Side-chain substitutions in a nanobody against a DUF1893 protein

A helical glutamate stood out in the modelled binding site on the DUF1893 domain-containing protein from Clostridiales bacterium, because tyrosine, histidine and tryptophan rings of the nanobody binder all gathered around it.

Target sequence: MRDLEIATERLKQSSHSLVIAKQGRILMSRQDGGIRPLFNTLSELGEDMRGSCVADKVIGKAAAALCVLGGVKGVYTPVMSRDAKGLLADNGIIHSTTLLVPGILNKDRSDLCPLEKLTADTDDYKDIYSIVKEFLGRPI

Starting nanobody: QVQLQESGGGLVQPGGSLRLSCAASGDISGILLMGWYRQSPGKQRELVATIDDDDFTFHVYSVKGRFTISRENAKNAWYLQMNSLKPEDTGVYYCHALFIGFGSSWGQGTQVTVSS

This is the structural model for those sequences.
């Protein structure tokens, strides 16, 4: 898949945390970490996100759900959680990872990442979207 | 199924204003994001603005400060207020609904013509 290869190669450059490619072109790239860049992509790309490929430094359950909602066709990440893999597979999204983990850990590796805990009990995409909005501090 | 119908287009002089409306009928409960897109003759359709179910908005750079997307929940309606119109804003404007579960719906479009 050419768009996935394009996004993946750009992500492996040291400065990028999120790359989105479609029709042989980079639509968007960001250097900021966390889920906020991917979350903002839904509004900033709109329908252009449909059929794109996403490369992100870390894909947990919440990030996978955002890719599903955006109509993404392919995902690469060096680190993918088991729940993220399940969501992507269930929605027919091509996915590739270097490391599959039970769950995404926080920076100190002492506990699960907050979004992993907040989304643990739901696979409903609307619920997950709302959880991410609240986590990021946007009005609901 | 959701049906979208745009209105409010027309002919206007440069510097003028128009307000586009998008009325939705049918089951709107699954709409995640509403957007306005436009298509000039001979060009690809492009995003203009989006609004989510909490009134968070995004406007593309070329219209920022001039156009405002909004909604009125009581009427199941969305709007695009277009101020300081320029000839390059000429095109067919489409309302678009993105649904949870990968579906989307488009309106039929409304023509906006900005000419001196």
């Amino acid at each position: 898949m050419r768009d996935l290869e394009i996004a993946t190669e750009r992500l492996k450059q040291s400065s990028h945390s999120l790359v989105i490619a479609k029709q042989g072109r980079i639509l968007m790239s960001r250097q900021d970490g966390g889920i906020r860049p991917l979350f903002n992509t839904l509004s900033e790309l709109g329908e252009d996100m449909r059929g794109s490929c996403v490369a992100d430094k870390v894909i947990g359950k919440a990030a996978a759900a955002l890719c599903v909602l955006g109509g993404v066709k392919g995902v690469y990440t060096p680190v993918m959680s088991r729940d993220a893999k399940g969501l992507l597979a269930d929605n027919g999204i091509i996915h590739s990872t270097t490391l599959l983990v039970p769950g995404i850990l926080n920076k100190d590796r002492s506990d699960l990442c907050p979004l992993e805990k907040l989304t643990a009990d739901t696979d409903d995409y609307k619920d997950i979207y709302s959880i991410v909005k609240e986590f990021l501090g946007r009005p609901i | 199924q959701v049906q979208l119908q745009e209105s409010g287009g027309g002919l206007v002089q440069p510097g003028g204003s128009l307000r586009l409306s998008c009325a939705a009928s049918g089951d709107i409960s699954g709409i995640l994001l509403m957007g306005w897109y436009r298509q000039s003759p001979g060009k690809q359709r492009e995003l203009v603005a989006t609004i989510d179910d909490d009134d968070f908005t995004f406007h593309v750079y070329s219209v920022k400060g001039r156009f405002t997307i909004s909604r009125e929940n009581a009427k199941n309606a969305w709007y695009l207020q277009m101020n300081s119109l320029k000839p390059e804003d000429t095109g067919v404007y489409y309302c678009h609904a993105l649904f949870i579960g990968f579906g989307s719906s488009w309106g039929q479009g409304t023509q906006v013509t900005v000419s001196s």

Every structure and binding outcome described here was computed, and none was measured.

That glutamate, target E47, met the binder's framework residues Y37 and W106 and its H96 in CDR3, the third binding loop. In CDR2, binder D52, D53 and D54 paired with target K133, while L32 in CDR1 lay against target L69 and Y129. This design was the first running best. Each mutant was made by substitution in the nanobody that was the running best at the time.

1. D53H in CDR2 was predicted to be deleterious. The aspartate had formed salt bridges with target K126 and K133, and the mutant could not be placed reliably on the target. Histidine is mostly uncharged at neutral pH, so it was probably a poorer partner for these lysines.

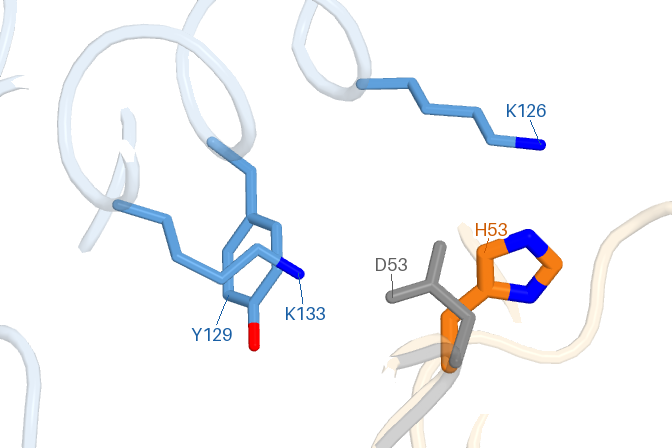
D53H is shown with target K126, Y129 and K133, with the old side chain in gray, the new one in orange and target residues in blue. Only one of the repeated predictions is pictured each time, with dashes for its possible hydrogen bonds; a bond that most other predictions lack is treated as absent in the text.

2. With D54A, F58Y and F102L, computed binding went down. In CDR2, D54 had paired with target K133 and F58 had rested on target S43 and E44, while F102 in CDR3 had met target V68 and N91. No dependable complex emerged, and the lost charge could not be separated from the altered rings as a cause.

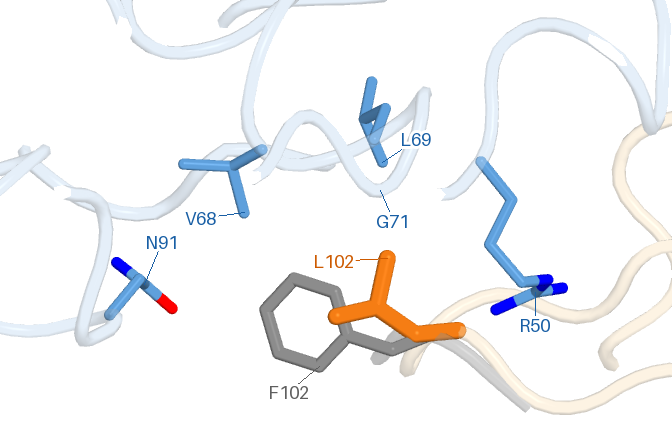
F102L is shown near target R50, V68 and N91.

3. F58H scored below the running best. The phenyl ring had covered target S43 and E44, and the smaller, more polar imidazole may have covered that stretch of helix less well. Its own contacts remained uncertain.

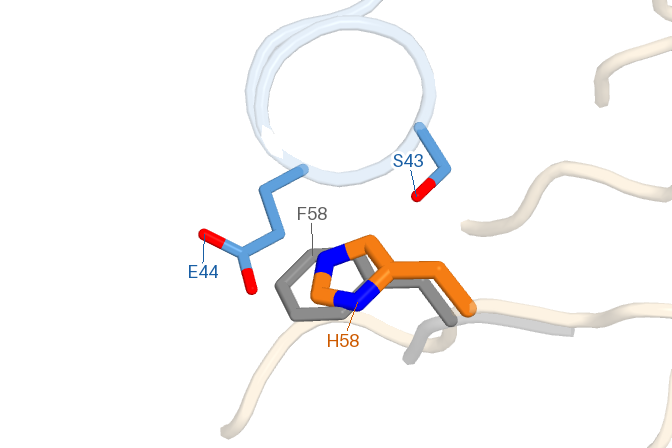
F58H is shown beside target S43 and E44.

4. Predicted binding was weaker for L33F in CDR1 combined with H96Q and S104Y in CDR3. H96 had hydrogen-bonded to target E47, whereas L33 and S104 had only grazed the surface. Disturbing the glutamate's partner or adding bulky rings could have been responsible, but there was no trustworthy model to decide between them.

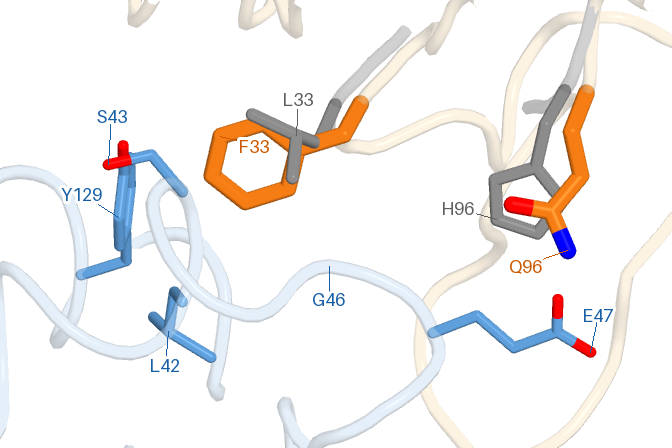
L33F and H96Q are shown with target L42, S43 and E47.

5. L32I was predicted to be strongly beneficial and became the running best. Isoleucine kept the contact with target Y129 but no longer leaned on target L69. Binder L33 gained packing against target S43, and binder I100 against target Y129. Meanwhile, binder D52 lost its bonds to target Y129 and K133, and binder D53 its bridge to target K126. Moving the side-chain branch nearer the backbone may have let the loops settle differently, although these contacts alone did not explain so large a gain.

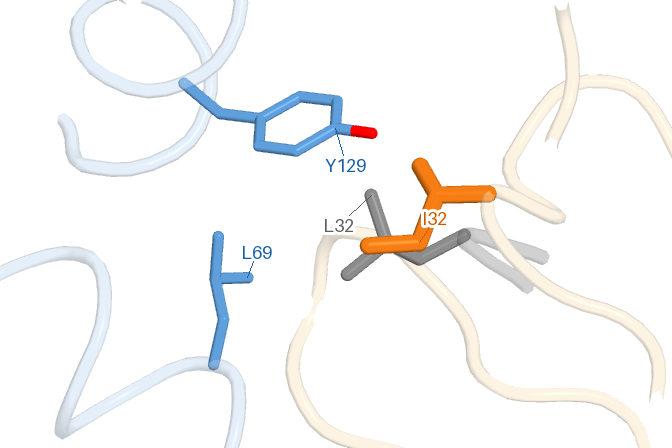
L32I is shown against target L69 and Y129.

6. The mutant carrying I32A, D53Q and G101F scored far below the running best. The substitutions shortened the side chain on target Y129, neutralized a partner of target K133 and replaced a CDR3 glycine whose backbone had bonded to target Y125. Any of these could have mattered, and the new arrangement was unresolved.

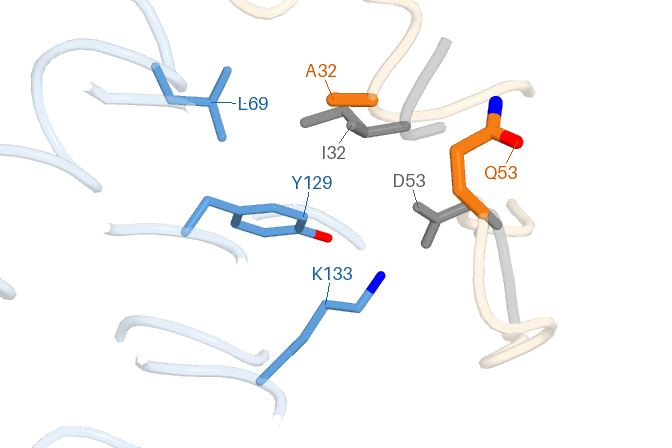
I32A and D53Q are shown with target L69, Y129 and K133.

7. I32W with D54N was predicted to be severely damaging. I32 had touched target Y129, and D54 had by then lain against target P139. No credible complex was obtained. Tryptophan may have been too large for the space isoleucine filled, though the loss of negative charge could also have contributed.

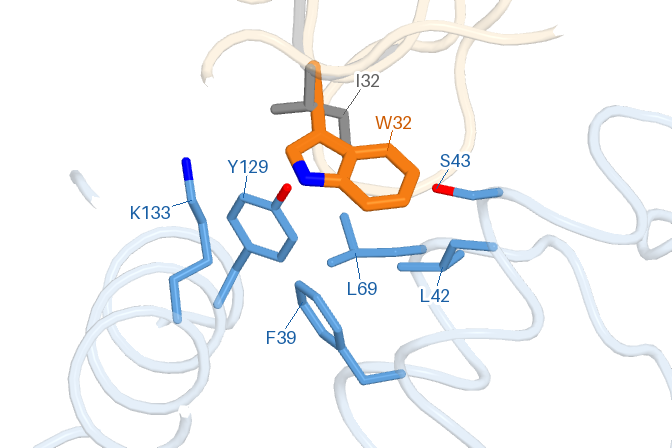
I32W, laid onto the earlier design's pose, is shown among target F39, L42, L69 and Y129.

8. Computed binding fell sharply with I32L, D53S and F102M. S53 barely reached target K133, the aspartate's former partner. M102 exchanged the ring's contact with target Y125 for packing on target V68 and a backbone bond to target R50. With leucine restored, binder D52 recovered its original bonds and the packing gained in mutant 5 vanished, suggesting that the reversion undid that rearrangement.

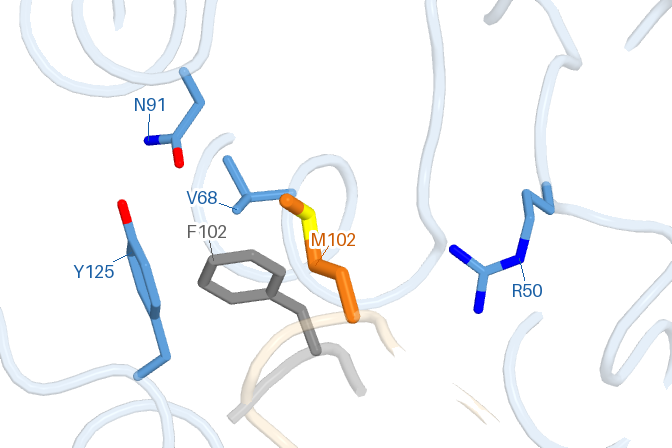
F102M is shown with target R50, V68, N91 and Y125.

9. G103R in CDR3 weakened predicted binding. The glycine had made no lasting contact, and the arginine only brushed target R50. Binder F102 gained contacts with target R50 and G71, but binder I100 left target Y129. Repulsion between the arginines, or the loss of glycine's flexibility, may have outweighed the gains.

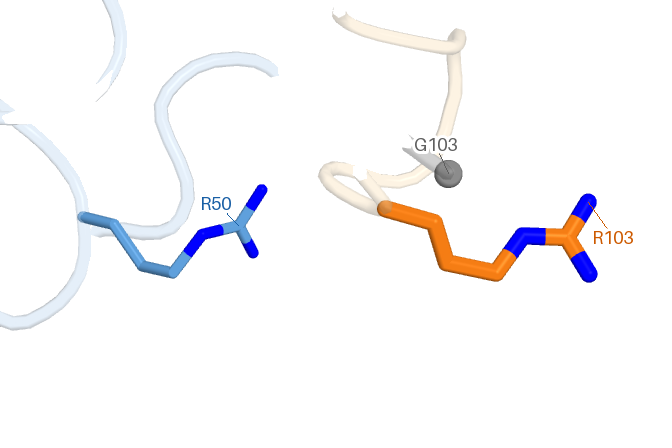
G103R is shown next to target R50.

10. Together, D54Y and F56A in CDR2 were predicted to be deleterious. Y54 lay against target K133 instead of target P139, while A56 gave up the phenyl ring's contacts with target S43 and R138. A ring added at one position apparently did not make up for a ring removed at the other.

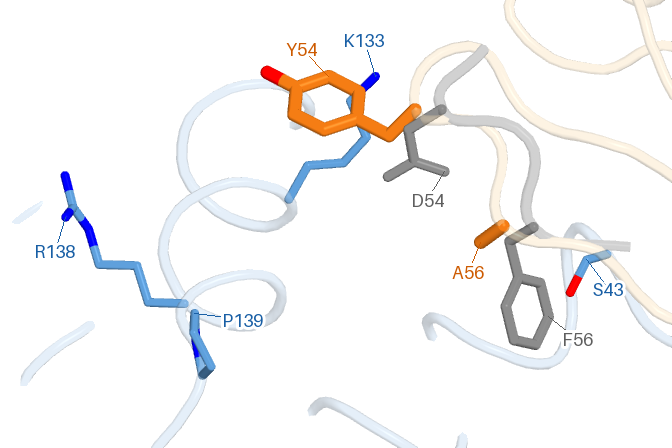
D54Y and F56A are shown with target S43, K133, R138 and P139.

11. Predicted binding was much weaker after D53N, D54S and F58T. These removed the charge facing target K133, the aspartate beside target P139 and the ring over target S43 and E44. The mutant found no convincing position, perhaps because CDR2 lost both charge and packing surface.

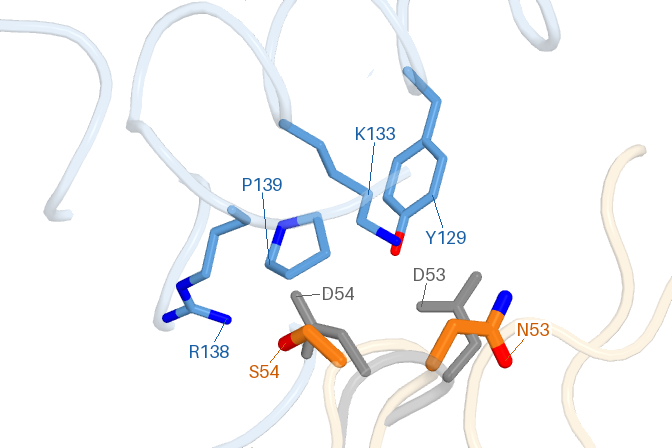
D53N and D54S, laid onto the earlier design's pose, are shown near target K133, R138 and P139.

12. I32L, F58Y and F102Y sent computed binding far down. The replaced residues had contacted target Y129, target S43 and E44, and target Y125, respectively, and their successors could not be located with confidence. As in mutant 8, the return to leucine was a plausible cause, but the added hydroxyls could not be excluded.

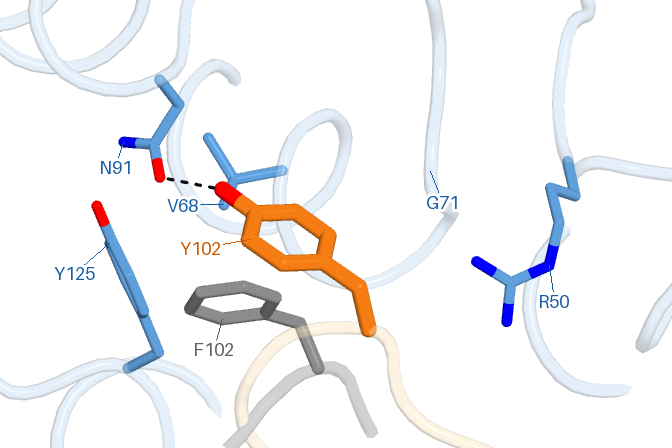
F102Y is shown with target R50, V68 and Y125.

13. The CDR3 substitutions F99L, I100L and G101S were predicted to be advantageous and were carried forward in the running best. L99 lightly touched target L69, where F99 had lacked a stable contact. L100 kept the packing on target K126 and Y129, lost that on target L69 and made a backbone hydrogen bond to target Y125. G101 had previously supplied such a bond, whereas S101 only skimmed the target. The loop may have fitted this helix better, but no single substitution could be credited.

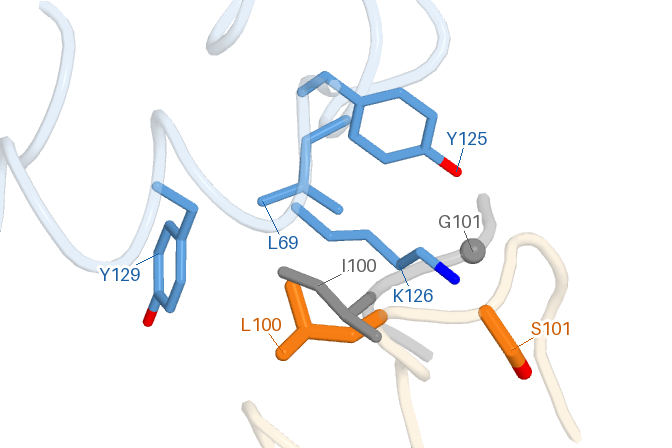
I100L and G101S are shown with target L69, Y125, K126 and Y129.

14. T50V in CDR2 was predicted to be highly damaging. The threonine had hydrogen-bonded to the backbone of target S43, and the mutant yielded no reliable complex. Valine has nearly the same shape but carries a methyl in place of the hydroxyl, so the missing bond was the likely cause.

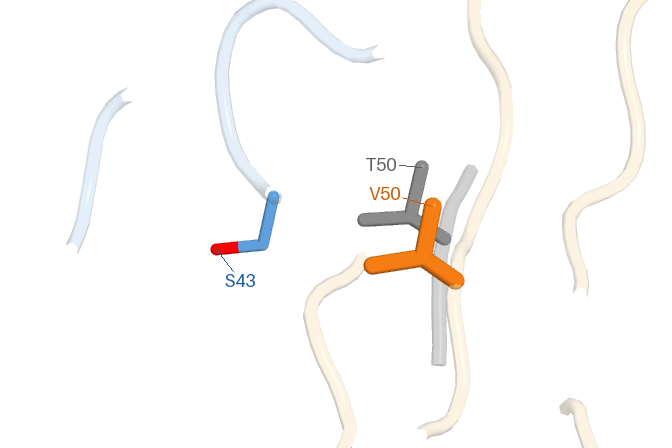
T50V is shown beside target S43.

15. F56D with F102P scored below the running best. D56 traded the ring's packing on target R138 for a salt bridge to target K133, and P102 met target V68, where F102 had only grazed target Y125. Binder D52 gained bonds to target Y129 and K133, and binder S29 to target K126. However, binder D52 and D54 lost their bridges to target R138, and binder D53 its bridge to target K133. The extra acid may have mostly reshuffled existing charge pairs, and proline may also have constrained CDR3.

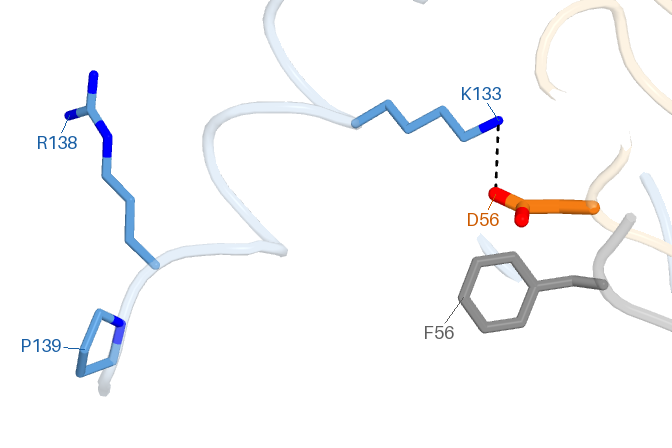
F56D is shown with target K133, R138 and P139.

16. Computed binding went up with L98Y and F102G in CDR3, and both entered the running best. L98 had scarcely reached target R50 and L69, whereas Y98 packed against target L42 and R50 and hydrogen-bonded to the backbone of target L69. G102 replaced a marginal contact with target Y125 by a backbone bond to target R50. Binder L33 also gained packing on target L42, and binder S101 a backbone bond to target Y125. Tyrosine's reach and glycine's flexibility may both have helped, but neither was tested alone.

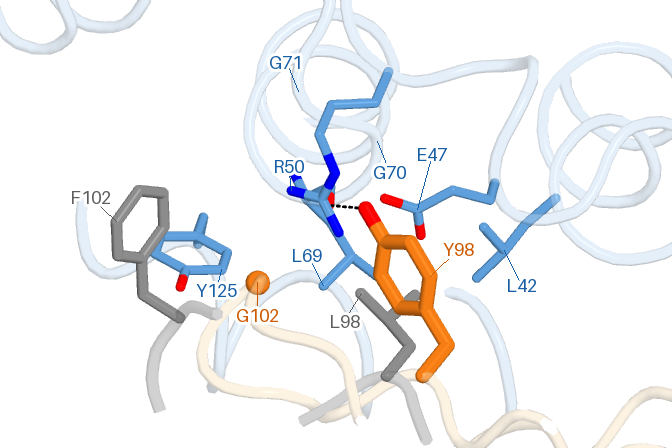
L98Y and F102G are shown with target L42, R50, L69 and Y125.

Mutant 16 was the best design overall. It carried L32I, L98Y, F99L, I100L, G101S and F102G, its interface was modelled with confidence, and its predicted binding was far stronger than that of the starting nanobody.

Final nanobody: QVQLQESGGGLVQPGGSLRLSCAASGDISGIILMGWYRQSPGKQRELVATIDDDDFTFHVYSVKGRFTISRENAKNAWYLQMNSLKPEDTGVYYCHAYLLSGGSSWGQGTQVTVSS

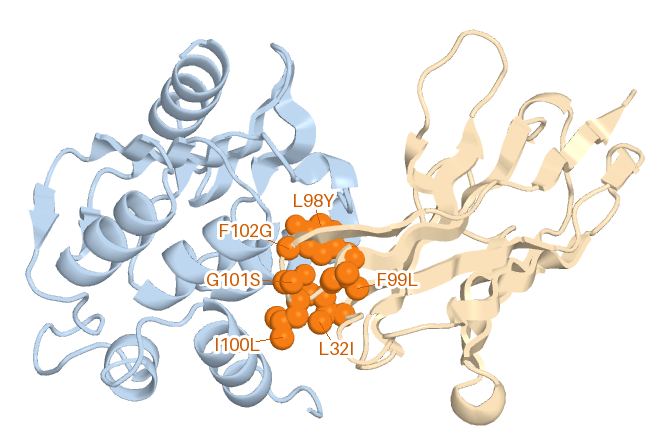
The final complex is shown with the target in pale blue, the binder in pale orange and side chains that differ from the start as orange spheres.

For this target, the predictions most clearly favored isoleucine at binder position 32, against target L69 and Y129, and the hydroxyl of binder T50, bonded to the backbone of target S43. They also favored aspartates at binder positions 52 to 54, facing target K133 and R138, and phenyl rings at binder positions 56 and 58, around target S43. Binder Y37, H96 and W106 still enclosed target E47, although none was varied alone. In CDR3, the favored combination placed Y98 against target L42 and R50 and L100 against target K126 and Y129, followed by small residues whose backbones bonded to target Y125 and R50.

The predictions disfavored histidine at binder position 53 or 58, valine at 50 and arginine at 103. Combinations that replaced binder I32, or stripped CDR2 of its acids or rings, also lowered computed binding, even when they created new contacts.